Designing a nanobody against a BrnT family toxin

The target was a bacterial BrnT family toxin: MVYKGRQITFEEACSTFFDDYAVTIEDIGHYDEQRLLTTGMSKDFRLLTVVWVESNDTFRLITAFEPTKDQQRRYEYAKRNS

The starting nanobody, numbered sequentially along its chain: QVQLVESGGALVQPGGSLRLSCAASGFTVRSAVLRWYRQAPGKEREWVAGMIFSPSFTSYEDSVKGRFTISRDDARNTVYLQMNSLKPEDTAVYYCNVRRLDGYWGQGTQVTVSS

Modelled complex:
Amino acid sequence: MVYKGRQITFEEACSTFFDDYAVTIEDIGHYDEQRLLTTGMSKDFRLLTVVWVESNDTFRLITAFEPTKDQQRRYEYAKRNS
Amino acid sequence: QVQLVESGGALVQPGGSLRLSCAASGFTVRSAVLRWYRQAPGKEREWVAGMIFSPSFTSYEDSVKGRFTISRDDARNTVYLQMNSLKPEDTAVYYCNVRRLDGYWGQGTQVTVSS
């Protein structure tokens, strides 16, 4: 996936989970499995939203992309109030 | 109620090894973001290592890469930090942090590497 002229690698997407200010919410879509959205700063200093699924013994990264305006606002609010 | 209890901190000579444990109750480590932090006297707390759920992705602070390994035991609901080739600069209180929607901290365990 390309964002701001650079491809988002698996490693970069995963690095968002280690941002102290990362925000995770449930994706309330109609899916066979529970999906989660994490918005956080990557190791390459860009804000990403990462879609991932949780199951018993598995984690799967579905995709990563530029945060929506609402996702970015939620991140900034959480960071400001941490 | 969530509890995280770190253990395994000790006094060790430079070049030695320690394994820290973080036993969790009231919270499942299997599907959470798992992290280790440390805080040396007079310094701010710093991130050391992180792991996300399987297939596991791990990441480390540059100064500990190749020396520290984060892992977990889902059956025991416990997170580990294996620390090898310890240096005096690694002296700190080590904290375990787990997060899914909310984040939780342990009380810390003291690691001292003698000079």

All structures and binding outcomes here were estimated by computation, and none was measured.

The first trial put tyrosine in place of Pro55 and isoleucine in place of Ser59, both in the nanobody's CDR2. The proline had only grazed the target's Phe59, and the serine lay against the target's Phe18. Computed binding went up sharply, and both mutations were kept. Tyr55 reached the target's Phe10, Phe59 and Leu61 and hydrogen-bonded to the Leu61 backbone, while Ile59 stayed on Phe18. Larger side chains probably covered these hydrophobic surfaces better, though the credit could not be divided between them.

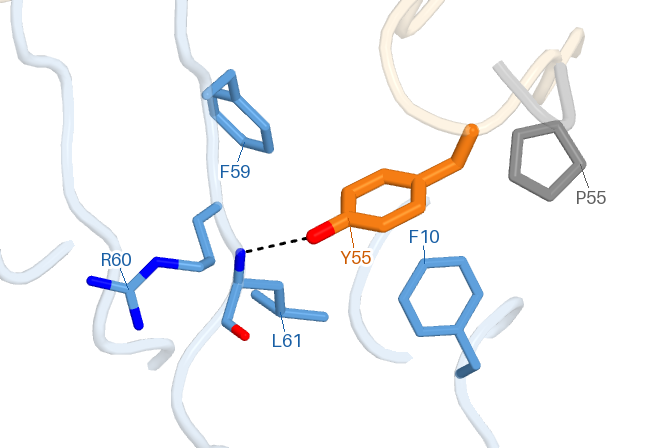
Tyrosine in place of Pro55 near the target's Phe10, Phe59, Arg60 and Leu61, with the old binder laid onto the new pose, the old side chain gray, the new one orange and target residues blue. In every panel, a dashed line is a polar contact in that particular model; the discussion ignores those that don't recur across predictions.

Next came alanine in place of Gly50 in CDR2 and serine in place of Leu101 in CDR3. The glycine had brushed the target's Phe18, and the leucine had rested on the target's Leu36. The pair was predicted to diminish binding greatly and was discarded. The variant could not be placed reliably on the target, so any explanation is tentative: serine may have given up a useful hydrophobic contact, or alanine may have crowded a tight spot.

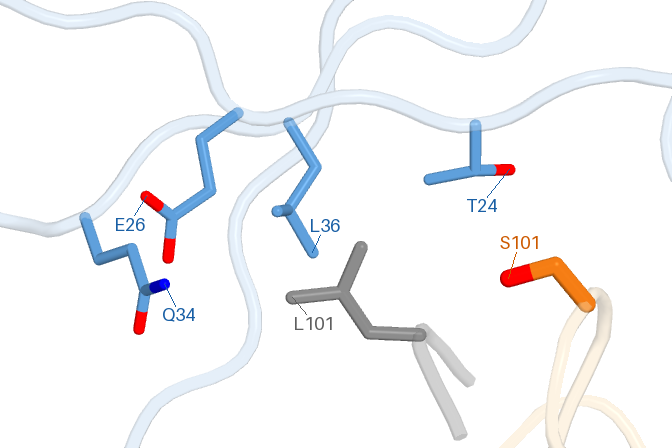
Serine in place of Leu101, laid onto the earlier design's pose, near the target's Thr24, Glu26, Gln34 and Leu36.

The third trial put isoleucine in place of Val29 in CDR1 and glutamine in place of Gly103 in CDR3. Neither original residue touched the target consistently. Computed binding went up, and this became the best design so far. The new residues also stayed clear of the target, but the nanobody's Ser31 gained a hydrogen bond to the target's Glu54, Val33 met the target's Phe17, and Leu101 met the target's Ile25. The effect may have been indirect, through the shape of the loops.

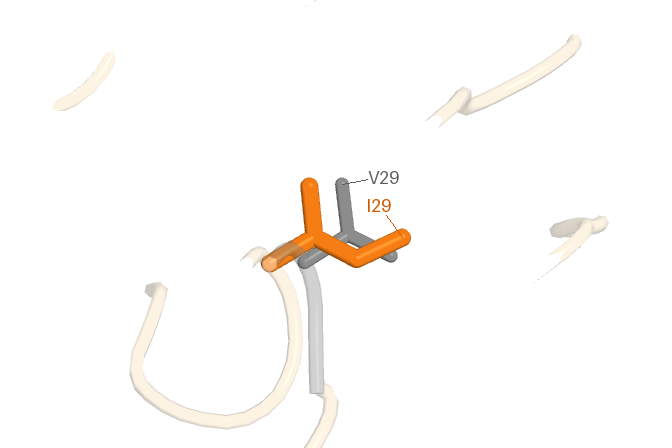
Isoleucine in place of Val29, with no target residue close enough to be drawn.

In the fourth trial, histidine went in place of Arg30 in CDR1 and arginine in place of Phe57 in CDR2. Arg30 had skimmed the target's Asp57, Thr58 and Phe59, while Phe57 lay along a target helix at Glu11, Cys14 and Phe18. Computed binding fell steeply, and the mutations were dropped. No dependable model of the complex emerged. A charged arginine plausibly suited this largely nonpolar patch poorly, even with Glu11 nearby, but the histidine could also have contributed.

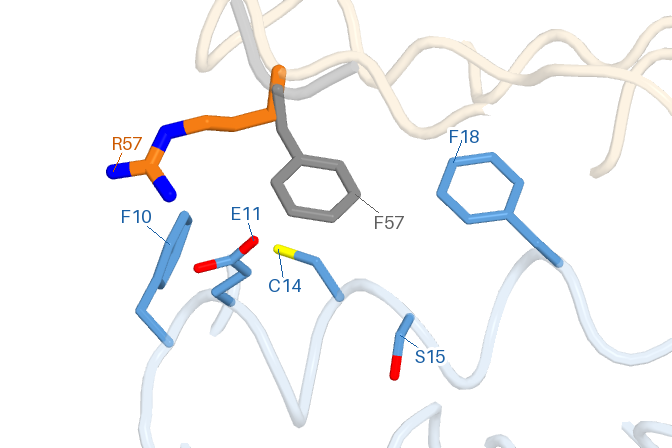
Arginine in place of Phe57, with the target's Phe10, Glu11, Cys14, Ser15 and Phe18.

The fifth trial placed asparagine at Ser31 in CDR1 and tyrosine at Phe57, the ring on the target helix. The serine had hydrogen-bonded to the target's Glu54 and touched its Asp57 and Thr58. These mutations were predicted to diminish binding and were not kept. Asn31 traded the Glu54 bond for one to the backbone of Asp57. Tyr57 kept the helix contacts and added a bond to the backbone of the target's Glu11. The new bonds may not have repaid the loss at Glu54 or the cost of taking polar groups out of water.

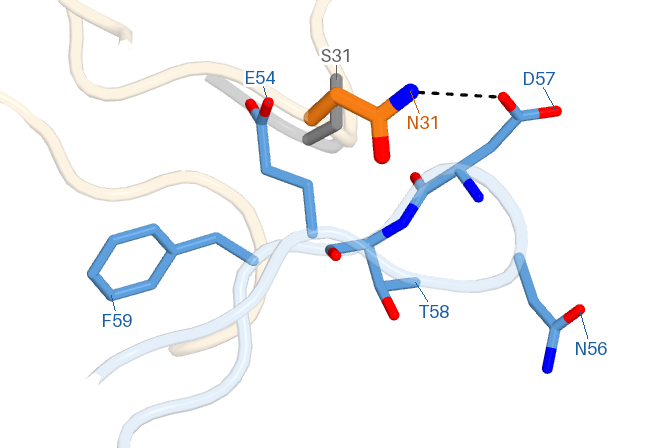
Asparagine in place of Ser31, with the target's Glu54, Asp57, Thr58 and Phe59.

Isoleucine in place of Tyr55 and tyrosine in place of Ile59 made up the sixth trial. Tyr55 had spanned the target's Phe10, Phe59 and Leu61, with a bond to the Leu61 backbone, and Ile59 had covered the target's Phe18. Computed binding went down by a large margin, so the exchange was rejected. Tyr59 still met Phe18, but Ile55 retained only Phe10. A short, branched side chain apparently could not bridge from the target's helix to its strand.

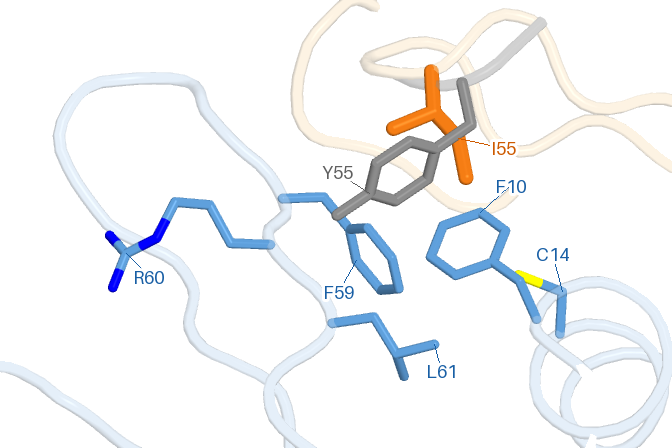
Isoleucine in place of Tyr55, with the target's Phe10, Cys14, Phe59, Arg60 and Leu61.

The seventh trial took the same two residues, with their same contacts, and put phenylalanine in place of Tyr55 and serine in place of Ile59. This was predicted to diminish binding strongly, and the best design so far stood. Phe55 kept the tyrosine's nonpolar contacts and added the target's Cys14, but it made no bond to the Leu61 backbone. Ser59 still touched the target's Phe18, with less hydrophobic surface to offer. The missing hydroxyl at 55, the smaller side chain at 59, or both probably accounted for the loss.

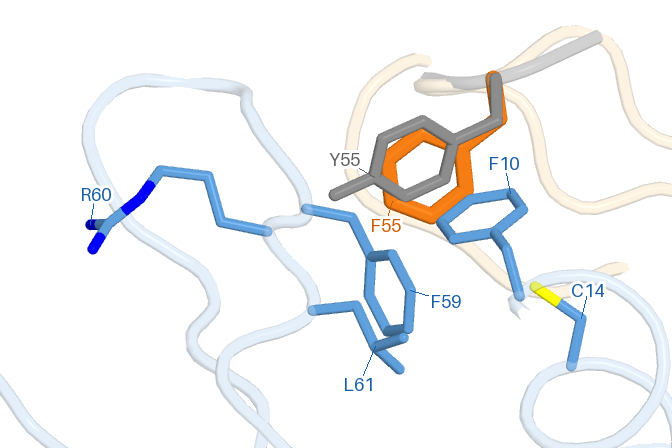
Phenylalanine in place of Tyr55, with the target's Phe10, Cys14, Phe59, Arg60 and Leu61.

The eighth trial combined aspartate in place of Ser31, the hydrogen-bond partner of the target's Glu54, with arginine in place of Phe57, which sat on the target helix. Computed binding dropped heavily, and neither was retained. The variant's position on the target was uncertain, as it had been with the earlier Arg57 variant. That repetition cast suspicion on the arginine, although Asp31 would also have brought a negative charge close to the target's acidic Glu54 and Asp57.

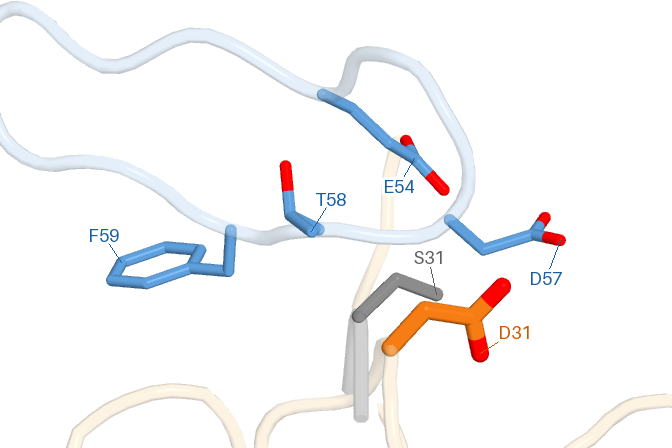
Aspartate in place of Ser31, with the target's Glu54, Asp57, Thr58 and Phe59.

In the ninth trial, leucine took the place of Phe57 on the helix, and alanine took the place of Arg100 in CDR3, which had formed a salt bridge with the target's Glu54. A large fall in computed binding followed, and the pair was set aside. Leu57 touched the target's Phe10 and Cys14 but left Glu11 and Phe18, and Ala100 made only faint contact with the target's Trp52 and Glu54. The nanobody's Ser31 also lost its bond to Glu54. A new salt bridge from framework Arg45 to the target's Asp20 apparently could not offset the lost ring and charge.

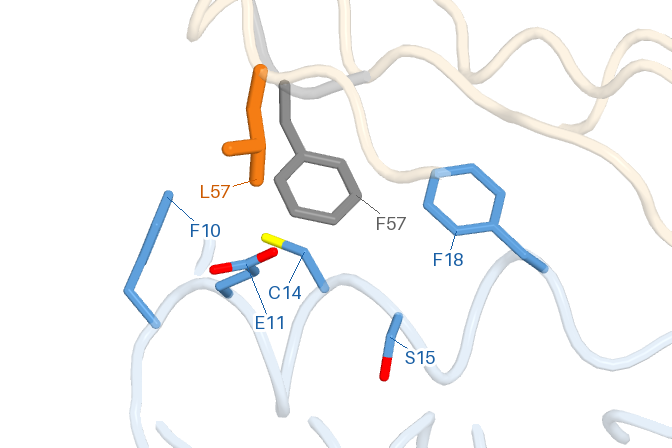
Leucine in place of Phe57, with the target's Phe10, Glu11, Cys14, Ser15 and Phe18.

The tenth trial introduced tyrosine in place of Leu34 in CDR1 and leucine in place of Ile59. Leu34 had been at the fringe of the target's Phe18, and Ile59 directly against it. Computed binding went down, and the mutations were left behind. Tyr34 remained peripheral, while Leu59 kept Phe18 and also reached the target's Lys43. The contacts explained little, though residue 34 usually points into a nanobody's core, where tyrosine might have fitted badly.

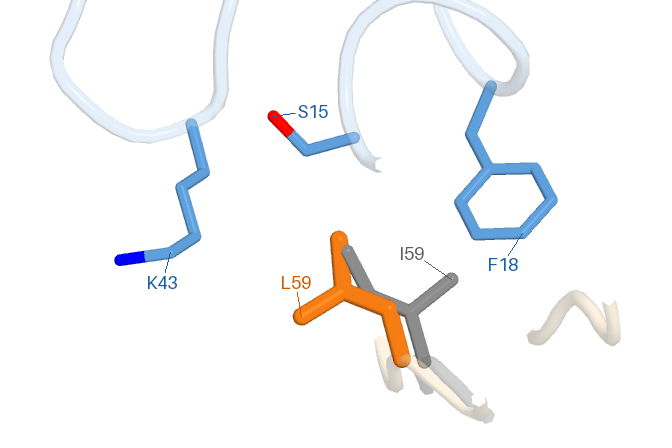
Leucine in place of Ile59, with the target's Ser15, Phe18 and Lys43.

The eleventh trial put asparagine in place of Arg99 and serine in place of Arg100, both in CDR3. Arg99 had lightly touched the target's Asp20 and Ala22, and Arg100 had paired with its Glu54. The mutations were predicted to diminish binding and were not adopted. Neither new residue held on to the target, and the nanobody's Ser31 again lost its Glu54 bond. Short, neutral side chains probably lacked both the reach and the charge for this acidic surface.

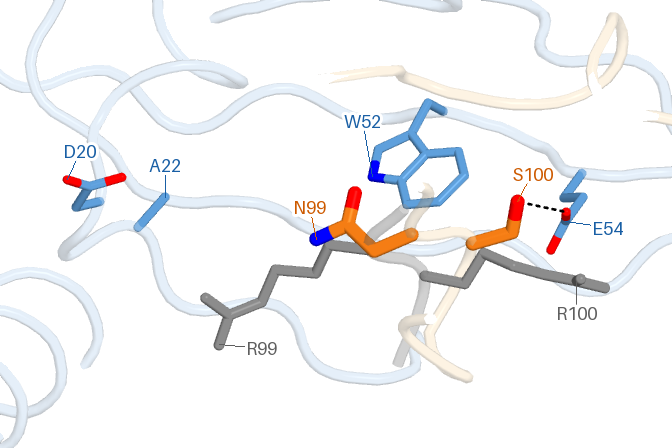
Serine in place of Arg100 and asparagine in place of Arg99, with the target's Asp20, Ala22, Trp52 and Glu54.

Glycine in place of Arg35 in CDR1 and glutamine in place of Gly50 came in the twelfth trial. The arginine had leaned on the target's Phe18, which the glycine only just reached. Computed binding went far down, leaving the best design so far unchanged. Gly35 lost the contact and Gln50 took it up, while the nanobody's Thr28 and Ser31 came away from the target's Asp57. Moving the bulk from one position to the other may have shifted how the nanobody sat around Phe18.

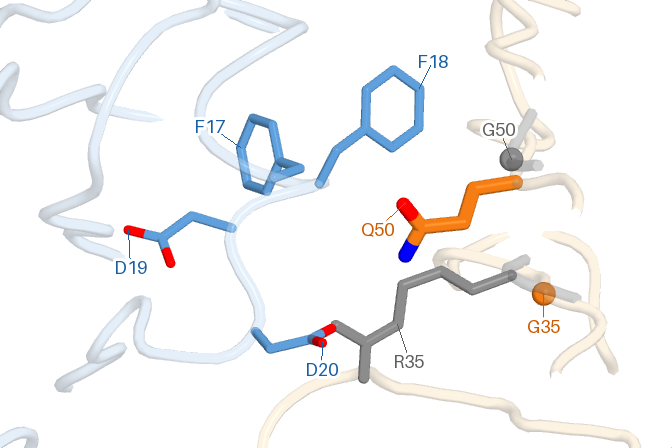
Glycine in place of Arg35 and glutamine in place of Gly50, with the target's Phe17, Phe18, Asp19 and Asp20.

The thirteenth trial paired asparagine in place of Ser31, which bonded to the target's Glu54, with glutamine in place of Leu34, at the edge of the target's Phe18. Computed binding declined, and both were dropped. Asn31 bonded to the backbone of the target's Asp57 and Phe59 but again gave up Glu54, and Gln34 stayed marginal. Both Asn31 variants had now fared worse, suggesting that serine fitted better, though a polar glutamine in the nanobody's core could also have been costly.

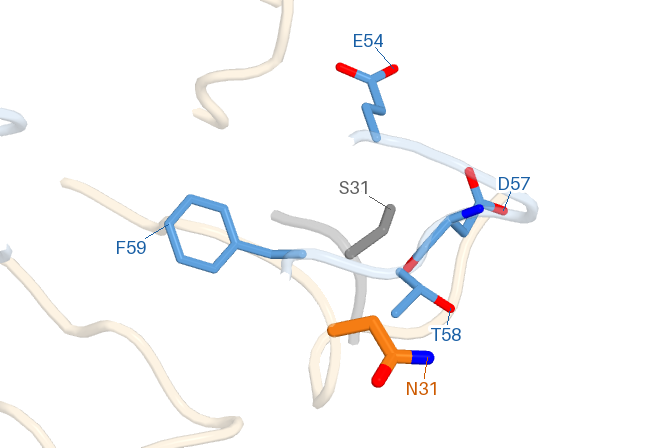
Asparagine in place of Ser31, with the target's Glu54, Asp57, Thr58 and Phe59.

For the fourteenth trial, asparagine went in place of Arg30 and glutamine in place of Tyr55. Arg30 had loosely bordered the target's Asp57, Thr58 and Phe59, and Tyr55 had joined the target's Phe10, Phe59 and Leu61. This was predicted to diminish binding and was not carried forward. Asn30 made a backbone-to-backbone hydrogen bond with Phe59. Gln55 touched the target's Cys14 and Phe59 but lost Phe10 and Leu61, including the backbone bond. Every replacement for Tyr55 had lost that bond, which hinted that it mattered.

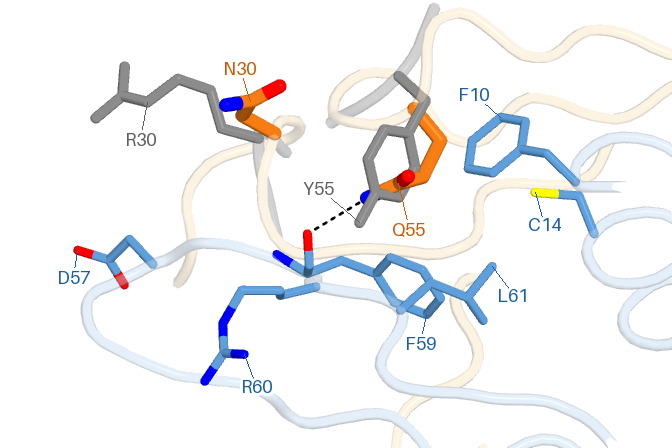
Glutamine in place of Tyr55 and asparagine in place of Arg30, with the target's Phe10, Cys14, Asp57, Phe59, Arg60 and Leu61.

The fifteenth trial put glycine in place of Arg30, with its loose contacts around the target's Asp57, and lysine in place of Arg100, the salt-bridge partner of the target's Glu54. Computed binding went down, and both arginines stayed. Lys100 preserved the salt bridge and Gly30 still brushed Asp57, so the contacts gave no clear reason. Glycine may have loosened CDR1, or lysine may have been an imperfect substitute for arginine's broad, flat charged group.

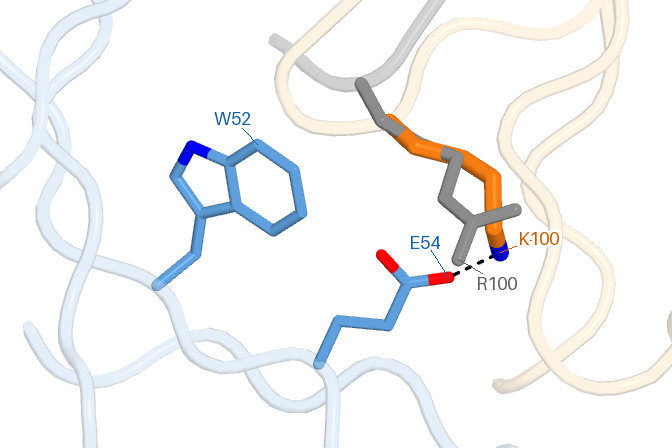
Lysine in place of Arg100, with the target's Trp52 and Glu54.

In the sixteenth trial, valine went in place of Phe53 in CDR2 and lysine in place of Arg99. Phe53 had no persistent contact in the best design so far, and Arg99 only grazed the target's Asp20 and Ala22. The pair was predicted to boost binding greatly, and both were kept. Lys99 hydrogen-bonded to the Ala22 backbone, while Val53 stayed off the target. Elsewhere, the nanobody's Arg30 formed a backbone bond with the target's Phe59, Tyr55 reached the target's Arg60, and Arg100 bonded to the target's Gln34. Either mutation may have let the loops settle more closely.

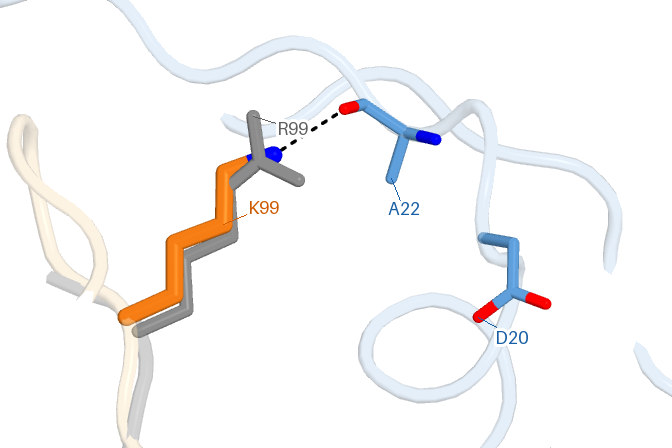
Lysine in place of Arg99, with the target's Asp20 and Ala22.

The seventeenth trial put glycine in place of Ala32 in CDR1 and leucine in place of Arg100. The alanine had just reached the target's Phe59. The arginine had lain against the target's Trp52, bonded to its Gln34 and formed the salt bridge with its Glu54. Computed binding went down, and the mutations were rejected. Gly32 lost touch with the target, and Leu100 kept only Trp52. Leucine could mimic arginine's nonpolar stem but not its charged tip, which likely explained part of the loss.

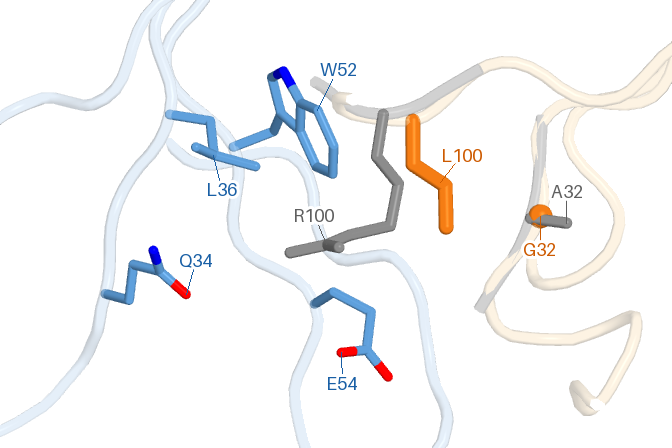
Leucine in place of Arg100 and glycine in place of Ala32, with the target's Gln34, Leu36, Trp52 and Glu54.

The best design overall came from the sixteenth trial. It carried the mutations to Ile29, Val53, Tyr55, Ile59, Lys99 and Gln103, had a confidently modelled interface, and was predicted to bind far better than the start.

Its sequence was: QVQLVESGGALVQPGGSLRLSCAASGFTIRSAVLRWYRQAPGKEREWVAGMIVSYSFTIYEDSVKGRFTISRDDARNTVYLQMNSLKPEDTAVYYCNVKRLDQYWGQGTQVTVSS

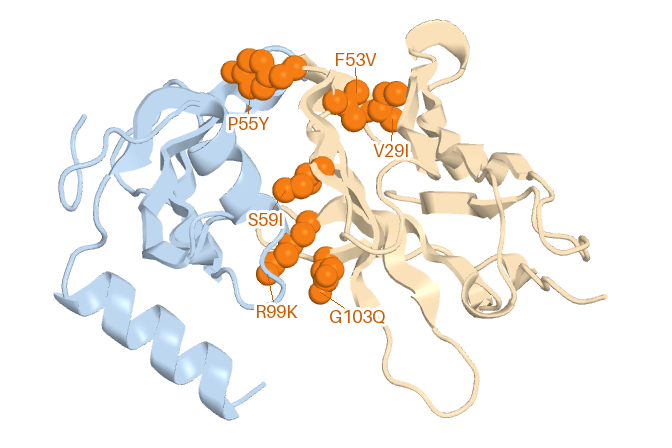
The whole final complex, with the target pale blue, the binder pale orange and the side chains that differ from the start as orange spheres.

Since mutations came in pairs, the preferences at single positions remained inferences. The predictions favored hydrophobic cover for the target's helix, with the nanobody's Phe57 along Glu11, Cys14 and Phe18, and with Val33, Arg35, Trp47, Ile52 and Ile59 also gathered around Phe18. They favored tyrosine at 55, whose ring could span the target's Phe10, Phe59 and Leu61 while its hydroxyl likely bonded to the backbone. Around this core, they favored a small polar Ser31 beside the target's Glu54 and Asp57, Lys99 at the Ala22 backbone, Arg100 reaching Glu54, Gln34 and Trp52, and a hydrophobic Leu101 on Thr24, Ile25 and Leu36. The nanobody's Arg30 and Ser54 bonded to the backbone of the target's Phe59, and framework Tyr37 to the target's Asp20. The predictions disfavored variants that put a charge at nanobody position 31 or 57, replaced Tyr55 or Arg100, enlarged Gly50 or disturbed Leu34, even when they gained contacts elsewhere.